Nanobody mutants against a DUF86 domain-containing protein

The target, a DUF86 domain-containing protein from Pseudomonadota: MIIKETDHLLITNGRVFSQPMTPERAQRLTDDIEDSEQVDAFVSRFGRLQDTLGNRLLPELLDALGESVGAVIDNLDRAENLGLVSSAEQWMVVRRLRNQMVHEYIESSSVLSDALESGHAFASELEATSVAMMRMLGAHEWGDKATIEKFLAARGSS

The starting nanobody, numbered sequentially: EVQLVESGGGVVQPGRSLRLSCAASGFDIKRYALHWVRQAPGKGLEWIGNIDSDGTTNYNPSLKSLVTISRDDSTNTLYLQMNSLRAEDTAIYYCARGFYMFGGYEVDPVFFAYWGKGTLVTVSS

Predicted starting complex, target first:
């Protein structure tokens, strides 16, 4: 699941943001079905990966490390201190914006474009978090070794 | 000590409904993702679904219309509601906590650190 979710997000991120997400482009999404569908795929894939890392993997990783496990924001603060997440606060901001795009209508094209650009900028942070968590699982011999090695090899040495 | 104890299994007629329980102790279920997994006789492990720490549920697409996962945080209990049961739903049902499986809906037990002992559901006329 994490391998596919990370790969699908990166592919969609590259496709959607090959051109800038301007307010004018965001306004045209109502009329451009193809672009709208690709944007929807990006938002959905972003949300799935963010939730997989934050709600499913992170609590188990913290528990295995002997850390306290609490509410999501507290876990993210601890993840930031461990170097797994660059900003717990930004994580929650971007998550809130993603939830608005999935469950609510955003009328302002400048608000919508800013939210999408925030997700685009954070997509690389989600990949970095995926890599950091997979490396930690591998170092402790947690999880399936072949799956972890395949994931890390696909990202290269950097 | 982390423990998961399933209950509510038994013999049930096709077309009926059944609700399974998983009593958790040693941890607060609202802080972790919890999963239901089943194993039919002679088959591999099949992921049914989960409930994430924020209360969001996710399901195996092949079972989505037949099952509902819920939890009661005050009793530290996870539930699986199964409807319109069929003979192929005969299996041992487990609740589990641990790392989420990678690469699909197939379950490798290495990914779950904690398992219940299971409860047998037999669907037979």
């Amino acid at each position: 699941m994490i391998i596919k979710e990370t790969d699908h997000l990166l592919i969609t991120n590259g496709r959607v943001f090959s051109q800038p997400m301007t307010p004018e482009r965001a306004q045209r999404l109502t009329d451009d079905i193809e672009d709208s569908e690709q944007v929807d795929a990006f938002v959905s894939r972003f949300g799935r990966l963010q939730d997989t890392l934050g709600n499913r993997l992170l609590p188990e990783l913290l528990d295995a490390l002997g850390e306290s496990v609490g509410a999501v924001i507290d876990n993210l603060d601890r993840a930031e201190n461990l170097g797994l997440v660059s900003s717990a606060e930004q994580w929650m901001v971007v998550r809130r914006l993603r939830n608005q795009m999935v469950h609510e209508y955003i009328e302002s094209s400048s608000v919508l474009s800013d939210a999408l650009e925030s997700g685009h900028a954070f997509a690389s942070e989600l990949e970095a978090t995926s890599v950091a968590m997979m490396r930690m699982l591998g170092a402790h011999e947690w999880g399936d070794k072949a799956t972890i090695e395949k994931f890390l090899a696909a990202r290269g040495s950097s | 000590e982390v423990q998961l104890v399933e209950s509510g299994g038994g013999v049930v007629q096709p077309g009926r409904s059944l609700r399974l329980s998983c009593a958790a102790s040693g941890f607060d279920i609202k802080r972790y993702a919890l999963h239901w997994v089943r194993q039919a006789p002679g088959k591999g492990l099949e992921w049914i679904g989960n409930i994430d720490s924020d209360g969001t549920t996710n399901y195996n697409p092949s079972l989505k219309s037949l099952v509902t996962i819920s939890r009661d945080d005050s009793t530290n209990t996870l539930y699986l509601q199964m409807n319109s049961l069929r003979a192929e739903d005969t299996a041992i049902y487990y609740c589990a906590r641990g790392f989420y499986m990678f690469g699909g809906y197939e379950v490798d037990p290495v990914f779950f650190a904690y398992w219940g002992k299971g409860t047998l559901v037999t669907v037979s006329s």

All structures and mutation effects here were inferred from computational predictions, not measured.

The first mutant was Arg31Tyr/Tyr32Glu, in the nanobody's CDR1. Arg31 had rested against target Gly70, while Tyr32 lay across target Pro59, Glu60, Asp63 and Val69 and hydrogen-bonded to Asp63. The pair was predicted to destabilize the complex severely, leaving no reliable binding pose. A plausible reason is that Glu32 would replace an aromatic ring with a negative charge beside two target carboxylates.

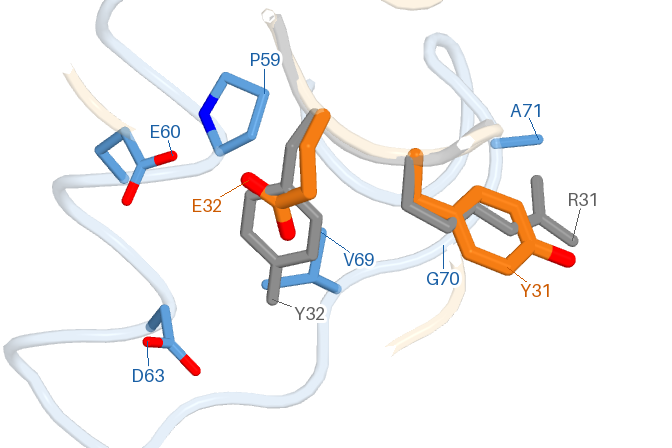
Arg31Tyr/Tyr32Glu overlaid on the parent pose near target Glu60, Asp63 and Gly70, with old side chains gray, new ones orange and target residues blue. These views use one predicted model apiece and draw its polar contacts as dashes; only those that persist from model to model count as bonds in the text.

Arg31Asp/Ser53Thr changed the same arginine along with CDR2's Ser53, which had hydrogen-bonded to the backbone of target Asn55. Strong destabilization was predicted, and the nanobody could not be placed with confidence. Aspartate may be unwelcome near the acidic target surface, or threonine's extra methyl may have crowded the hydrogen bond.

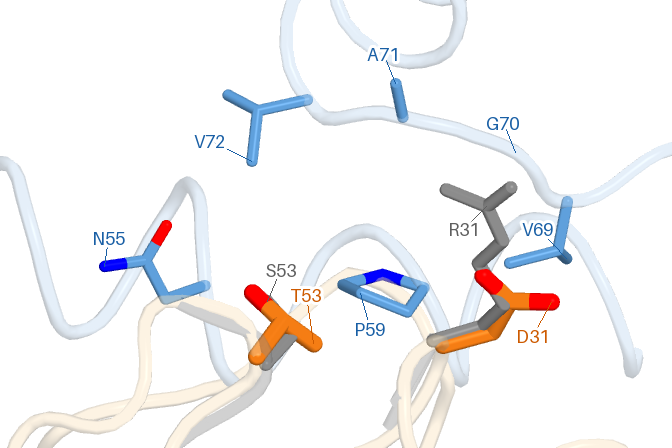
Arg31Asp/Ser53Thr overlaid on the parent pose, with target Asn55 and Gly70.

Tyr32Phe/Asn50Phe removed the hydroxyl that had bonded to target Asp63 and replaced a CDR2 asparagine that only grazed target Arg56. It was predicted to stabilize the complex and became the parent sequence. Phe32 kept the tyrosine's packing partners, and Phe50 lay against Arg56. Aromatic rings pair well with arginine, and the hydrogen bond seemed dispensable here, although neither mutation was tested alone.

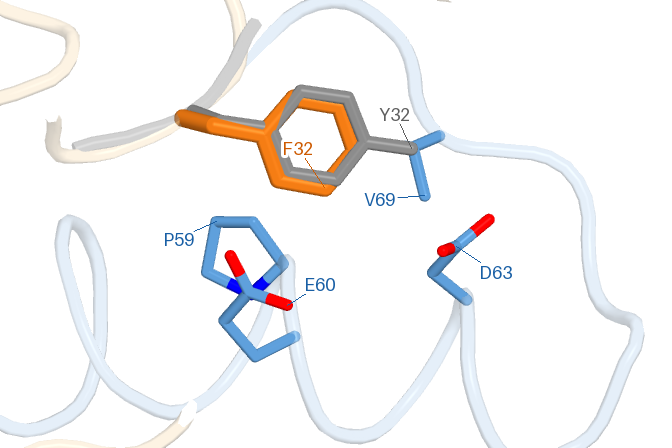
Tyr32Phe beside target Pro59, Glu60, Asp63 and Val69.

Phe32Leu/Tyr100Asn replaced the ring at 32 and a CDR3 tyrosine that had no consistent target contact. The prediction was a less stable complex. Leu32 still reached target Pro59 and Glu60 but not Asp63 or Val69, Asn100 brushed target Arg56, and nanobody Arg97 lost its packing against Glu60. Leucine probably covered this patch less well than a broad, flat ring.

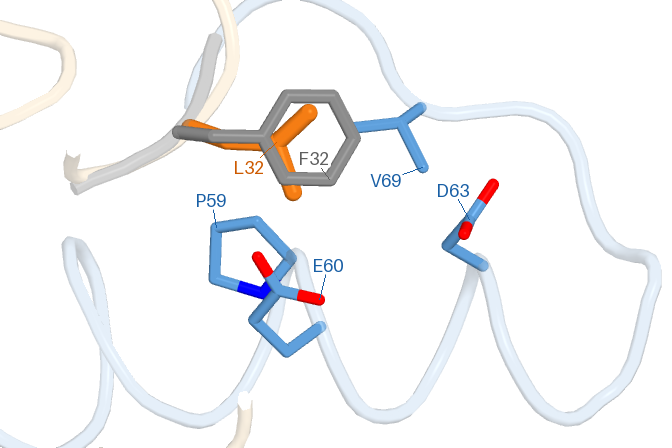
Phe32Leu with target Pro59, Glu60, Asp63 and Val69.

Gly98Tyr/Phe102Arg altered CDR3, where the Gly98 backbone had hydrogen-bonded to target Glu60 and Phe102 had sat among target Ile2, Leu57, Met134 and Leu137. This mutant was predicted to destabilize the complex greatly and gave no trustworthy pose. Tyrosine may not fit where the backbone approaches so closely, and arginine would bring a charge into a hydrophobic patch.

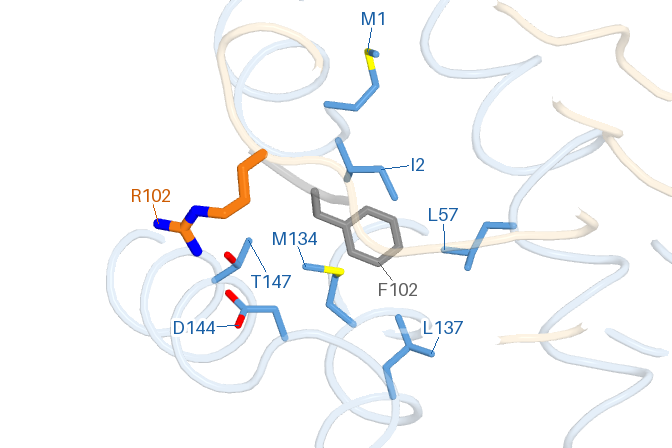
Phe102Arg overlaid on the parent pose, among target Ile2, Leu57, Met134 and Leu137.

Phe32Tyr/Gly98Ser restored the hydroxyl near target Asp63 and added a small side chain to the glycine beside target Glu60. A large loss of stability was predicted, with the pose left uncertain. Because the starting design had docked with Tyr32, Ser98 was the likelier cause, perhaps because the loop needs glycine's small size or backbone flexibility.

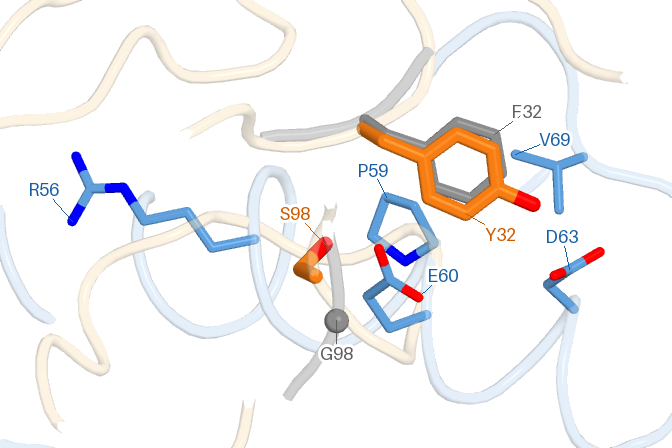
Phe32Tyr/Gly98Ser overlaid on the parent pose, near target Glu60 and Asp63.

In Asp52Asn/Tyr100Trp, the original CDR2 aspartate had contacted target Asn55 and formed a salt bridge with Arg56, whereas Tyr100 had lacked a regular partner. The complex was predicted to be far less stable, and no dependable pose emerged. Neutral asparagine cannot preserve a salt bridge, though the bulk of tryptophan could also have interfered.

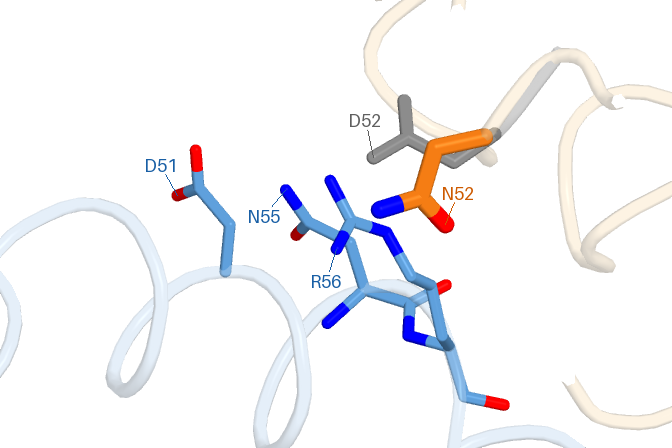
Asp52Asn overlaid on the parent pose, with target Asp51, Asn55 and Arg56.

Phe102Ser/Tyr114Glu replaced two CDR3 rings, one from the hydrophobic patch around target Leu57 and Met134 and one that had skimmed target Asp63. Together they were predicted to destabilize the complex sharply. With no credible pose to inspect, lost hydrophobic contact and repulsion between Glu114 and Asp63 both remained possible explanations.

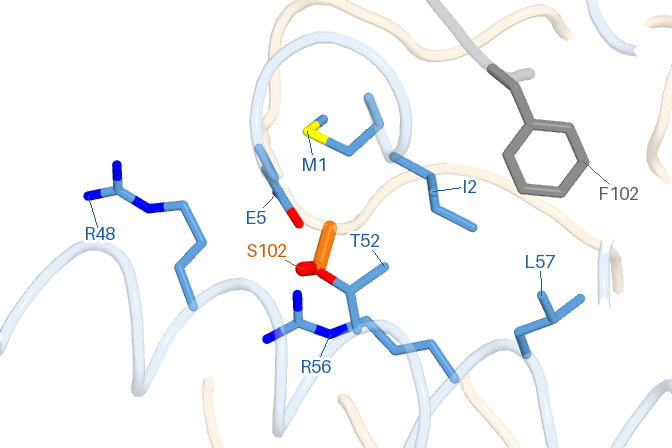
Phe102Ser overlaid on the parent pose, near target Met1, Ile2 and Leu57.

Next came Thr56Glu/Arg97His. In CDR2, Thr56 had scarcely reached target Arg56, while CDR3's Arg97 had formed salt bridges with target Glu60 and Asp63. The predicted destabilization was large. Glu56 gained a salt bridge to target Arg56 but sat near the like charge of target Asp51. His97 touched and hydrogen-bonded to Glu60 without either salt bridge, and nanobody Asp52 lost its packing against target Asn55. The shorter, mostly neutral histidine was probably a poor match for the acidic pair.

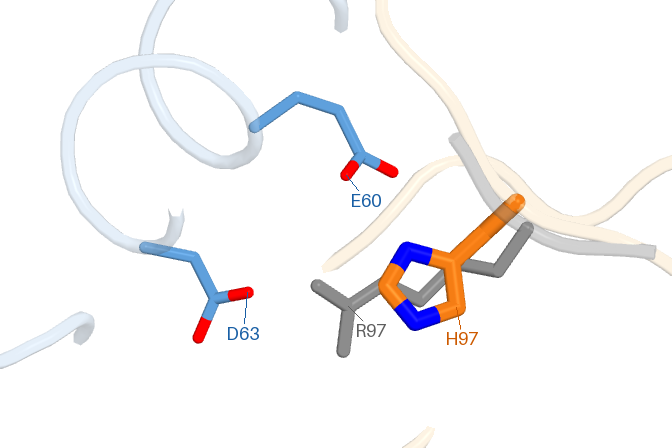
Arg97His beside target Glu60 and Asp63.

Arg31Met/Asp54Thr changed the arginine on target Gly70 and a CDR2 aspartate that had hydrogen-bonded to target Asn55 and paired with Arg95, close to Asp51. Predicted stability was essentially unchanged, so the parent sequence stayed. Met31 kept the Gly70 contact, Thr54 only grazed Asn55, and nanobody Asp52 stopped packing against Asn55. Relief of repulsion from target Asp51 may have offset the lost bonds.

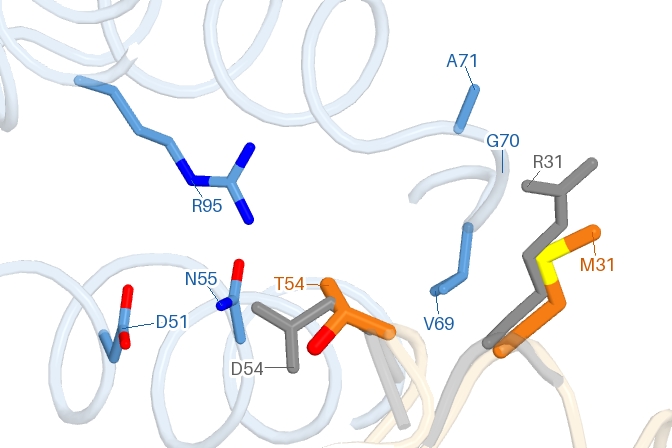
Arg31Met/Asp54Thr with target Asp51, Asn55, Gly70 and Arg95.

Arg31Asp/Gly98Ser revisited the side chain against target Gly70 and the glycine bonded to target Glu60. It was predicted to destabilize the complex heavily, and its placement was unreliable. Both mutations had appeared in earlier poor mutants, so the added negative charge, crowding at 98, or both could have been responsible.

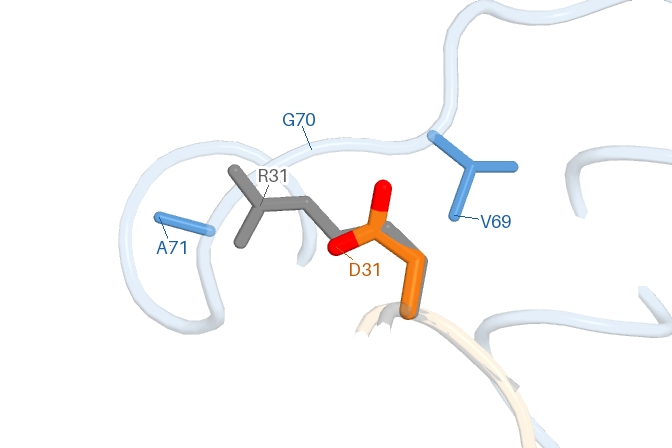
Arg31Asp overlaid on the parent pose, by target Val69, Gly70 and Ala71.

In Arg31Tyr/Gly104Met, the old arginine had leaned on target Gly70 alone, and CDR3's Gly104 had made glancing contact with target Met1. This pair was predicted to stabilize the complex and was carried forward in the parent sequence. Tyr31 spread across the target loop at Val69, Gly70 and Ala71, while Met104 found no lasting contact. The wider coverage suggested a benefit from tyrosine, although an indirect effect of Met104 could not be excluded. It also pointed to Glu32 as the first mutant's problem.

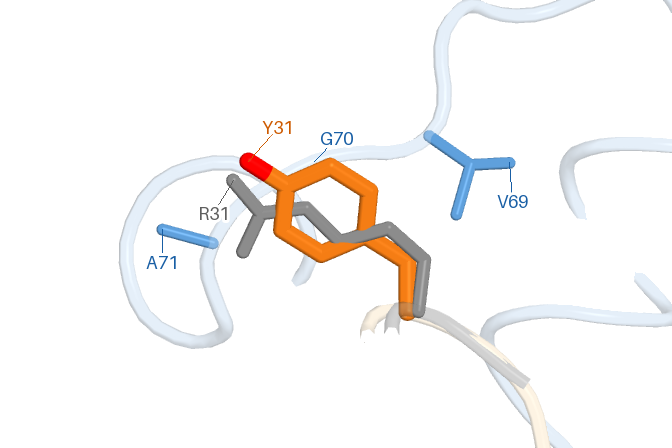
Arg31Tyr with target Val69, Gly70 and Ala71.

Arg97Met/Met101Ile replaced the arginine bridging target Glu60 and Asp63 and a CDR3 methionine resting on target Met134. Predicted stability fell steeply, and no convincing pose remained. As with histidine, losing the positive charge at 97 was a likely cause, though branched Ile101 may also have fitted badly.

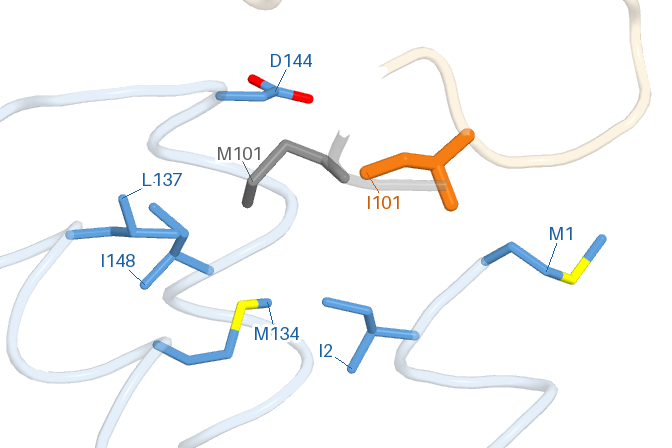
Met101Ile overlaid on the parent pose, near target Ile2, Met134 and Leu137.

Phe102Tyr/Glu106Gly also lay in CDR3. In this parent sequence, Phe102 had contacted target Met1 rather than its earlier patch, and Glu106 had no persistent partner. The mutant was predicted to destabilize the complex. Neither new residue held a target contact. Nanobody Phe99 lost target Leu61 and Trp142, and Phe111 lost target Asp144, although Asp52 gained a hydrogen bond to target Asn55. The added hydroxyl or the more flexible glycine may have shifted CDR3.

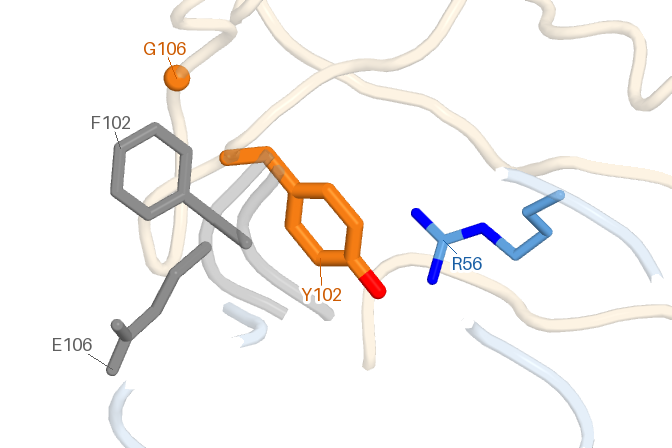
Phe102Tyr/Glu106Gly with target Arg56, the parent overlaid on the mutant's pose.

Asp54Ser/Phe111His changed the aspartate near target Arg95 and Asp51 and a CDR3 ring lying on target Gly143 and Asp144. It was predicted to leave stability about the same and was not kept. Ser54 lightly touched target Asn55, and His111 retained the Asp144 contact. Once more, losing an attraction and a repulsion together at 54 may have roughly cancelled out.

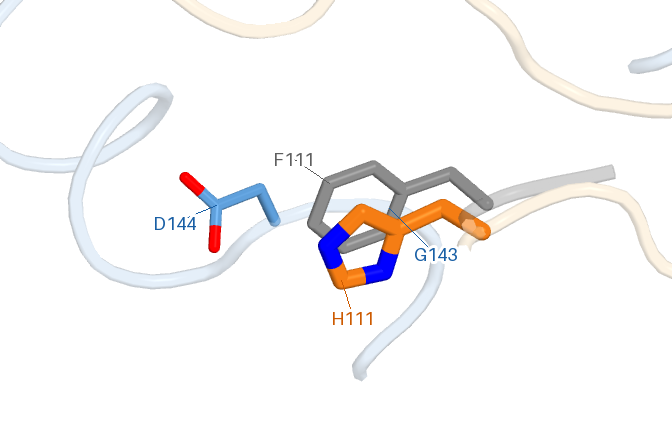
Phe111His beside target Gly143 and Asp144.

Tyr31Asp/Phe32Tyr altered the CDR1 rings that had covered the target's Val69 to Ala71 loop and the helix bearing Pro59, Glu60 and Asp63. Severe destabilization was predicted, without a well-defined pose. Aspartate at 31 would give up the ring's coverage and add negative charge, making it a reasonable suspect, but it was never tested alone.

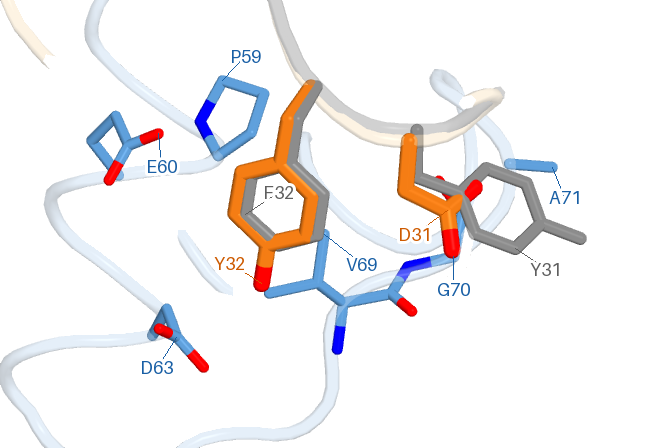
Tyr31Asp/Phe32Tyr overlaid on the parent pose, with target Glu60, Asp63, Val69 and Gly70.

The best design overall carried Arg31Tyr/Tyr32Phe/Asn50Phe/Gly104Met. It was predicted to form a much more stable complex than the starting nanobody, with moderate confidence in the modelled interface.

Its sequence: EVQLVESGGGVVQPGRSLRLSCAASGFDIKYFALHWVRQAPGKGLEWIGFIDSDGTTNYNPSLKSLVTISRDDSTNTLYLQMNSLRAEDTAIYYCARGFYMFGMYEVDPVFFAYWGKGTLVTVSS

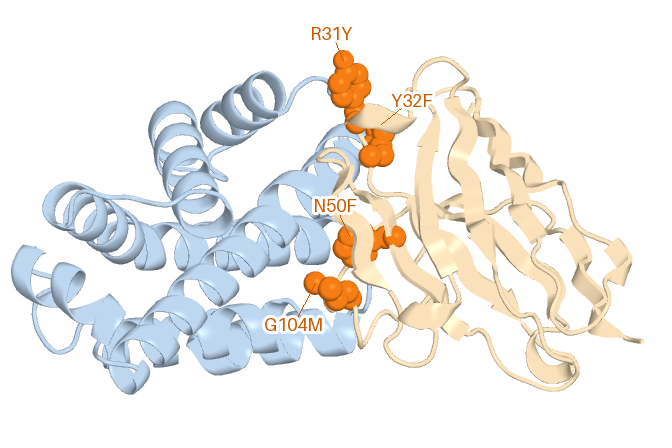
The final complex, with the target pale blue, the nanobody pale orange and side chains that differ from the start as orange spheres.

Against this target, the predictions favored aromatic packing around a few matched charges. In CDR1, that meant tyrosine at 31 over the target's Val69 to Ala71 loop and phenylalanine at 32 on the neighboring helix. In CDR2, aromatic Phe50 and acidic Asp52 met target Arg56, while Ser53 bonded to the target backbone. CDR3 did best with arginine at 97 for target Glu60 and Asp63, glycine at 98, and hydrophobic side chains at 101 and 102. Its Phe99, never varied, contacted target Leu57, Leu61, Leu137 and Trp142. Nanobody positions 54 and 111 were more forgiving.

Since every mutation came paired, these preferences remain inferences. The predictions argued against acidic residues at nanobody positions 31 or 32, leucine in place of the ring at 32, loss of charge at 52 or 97, added bulk at 98, and polar replacements for Phe102.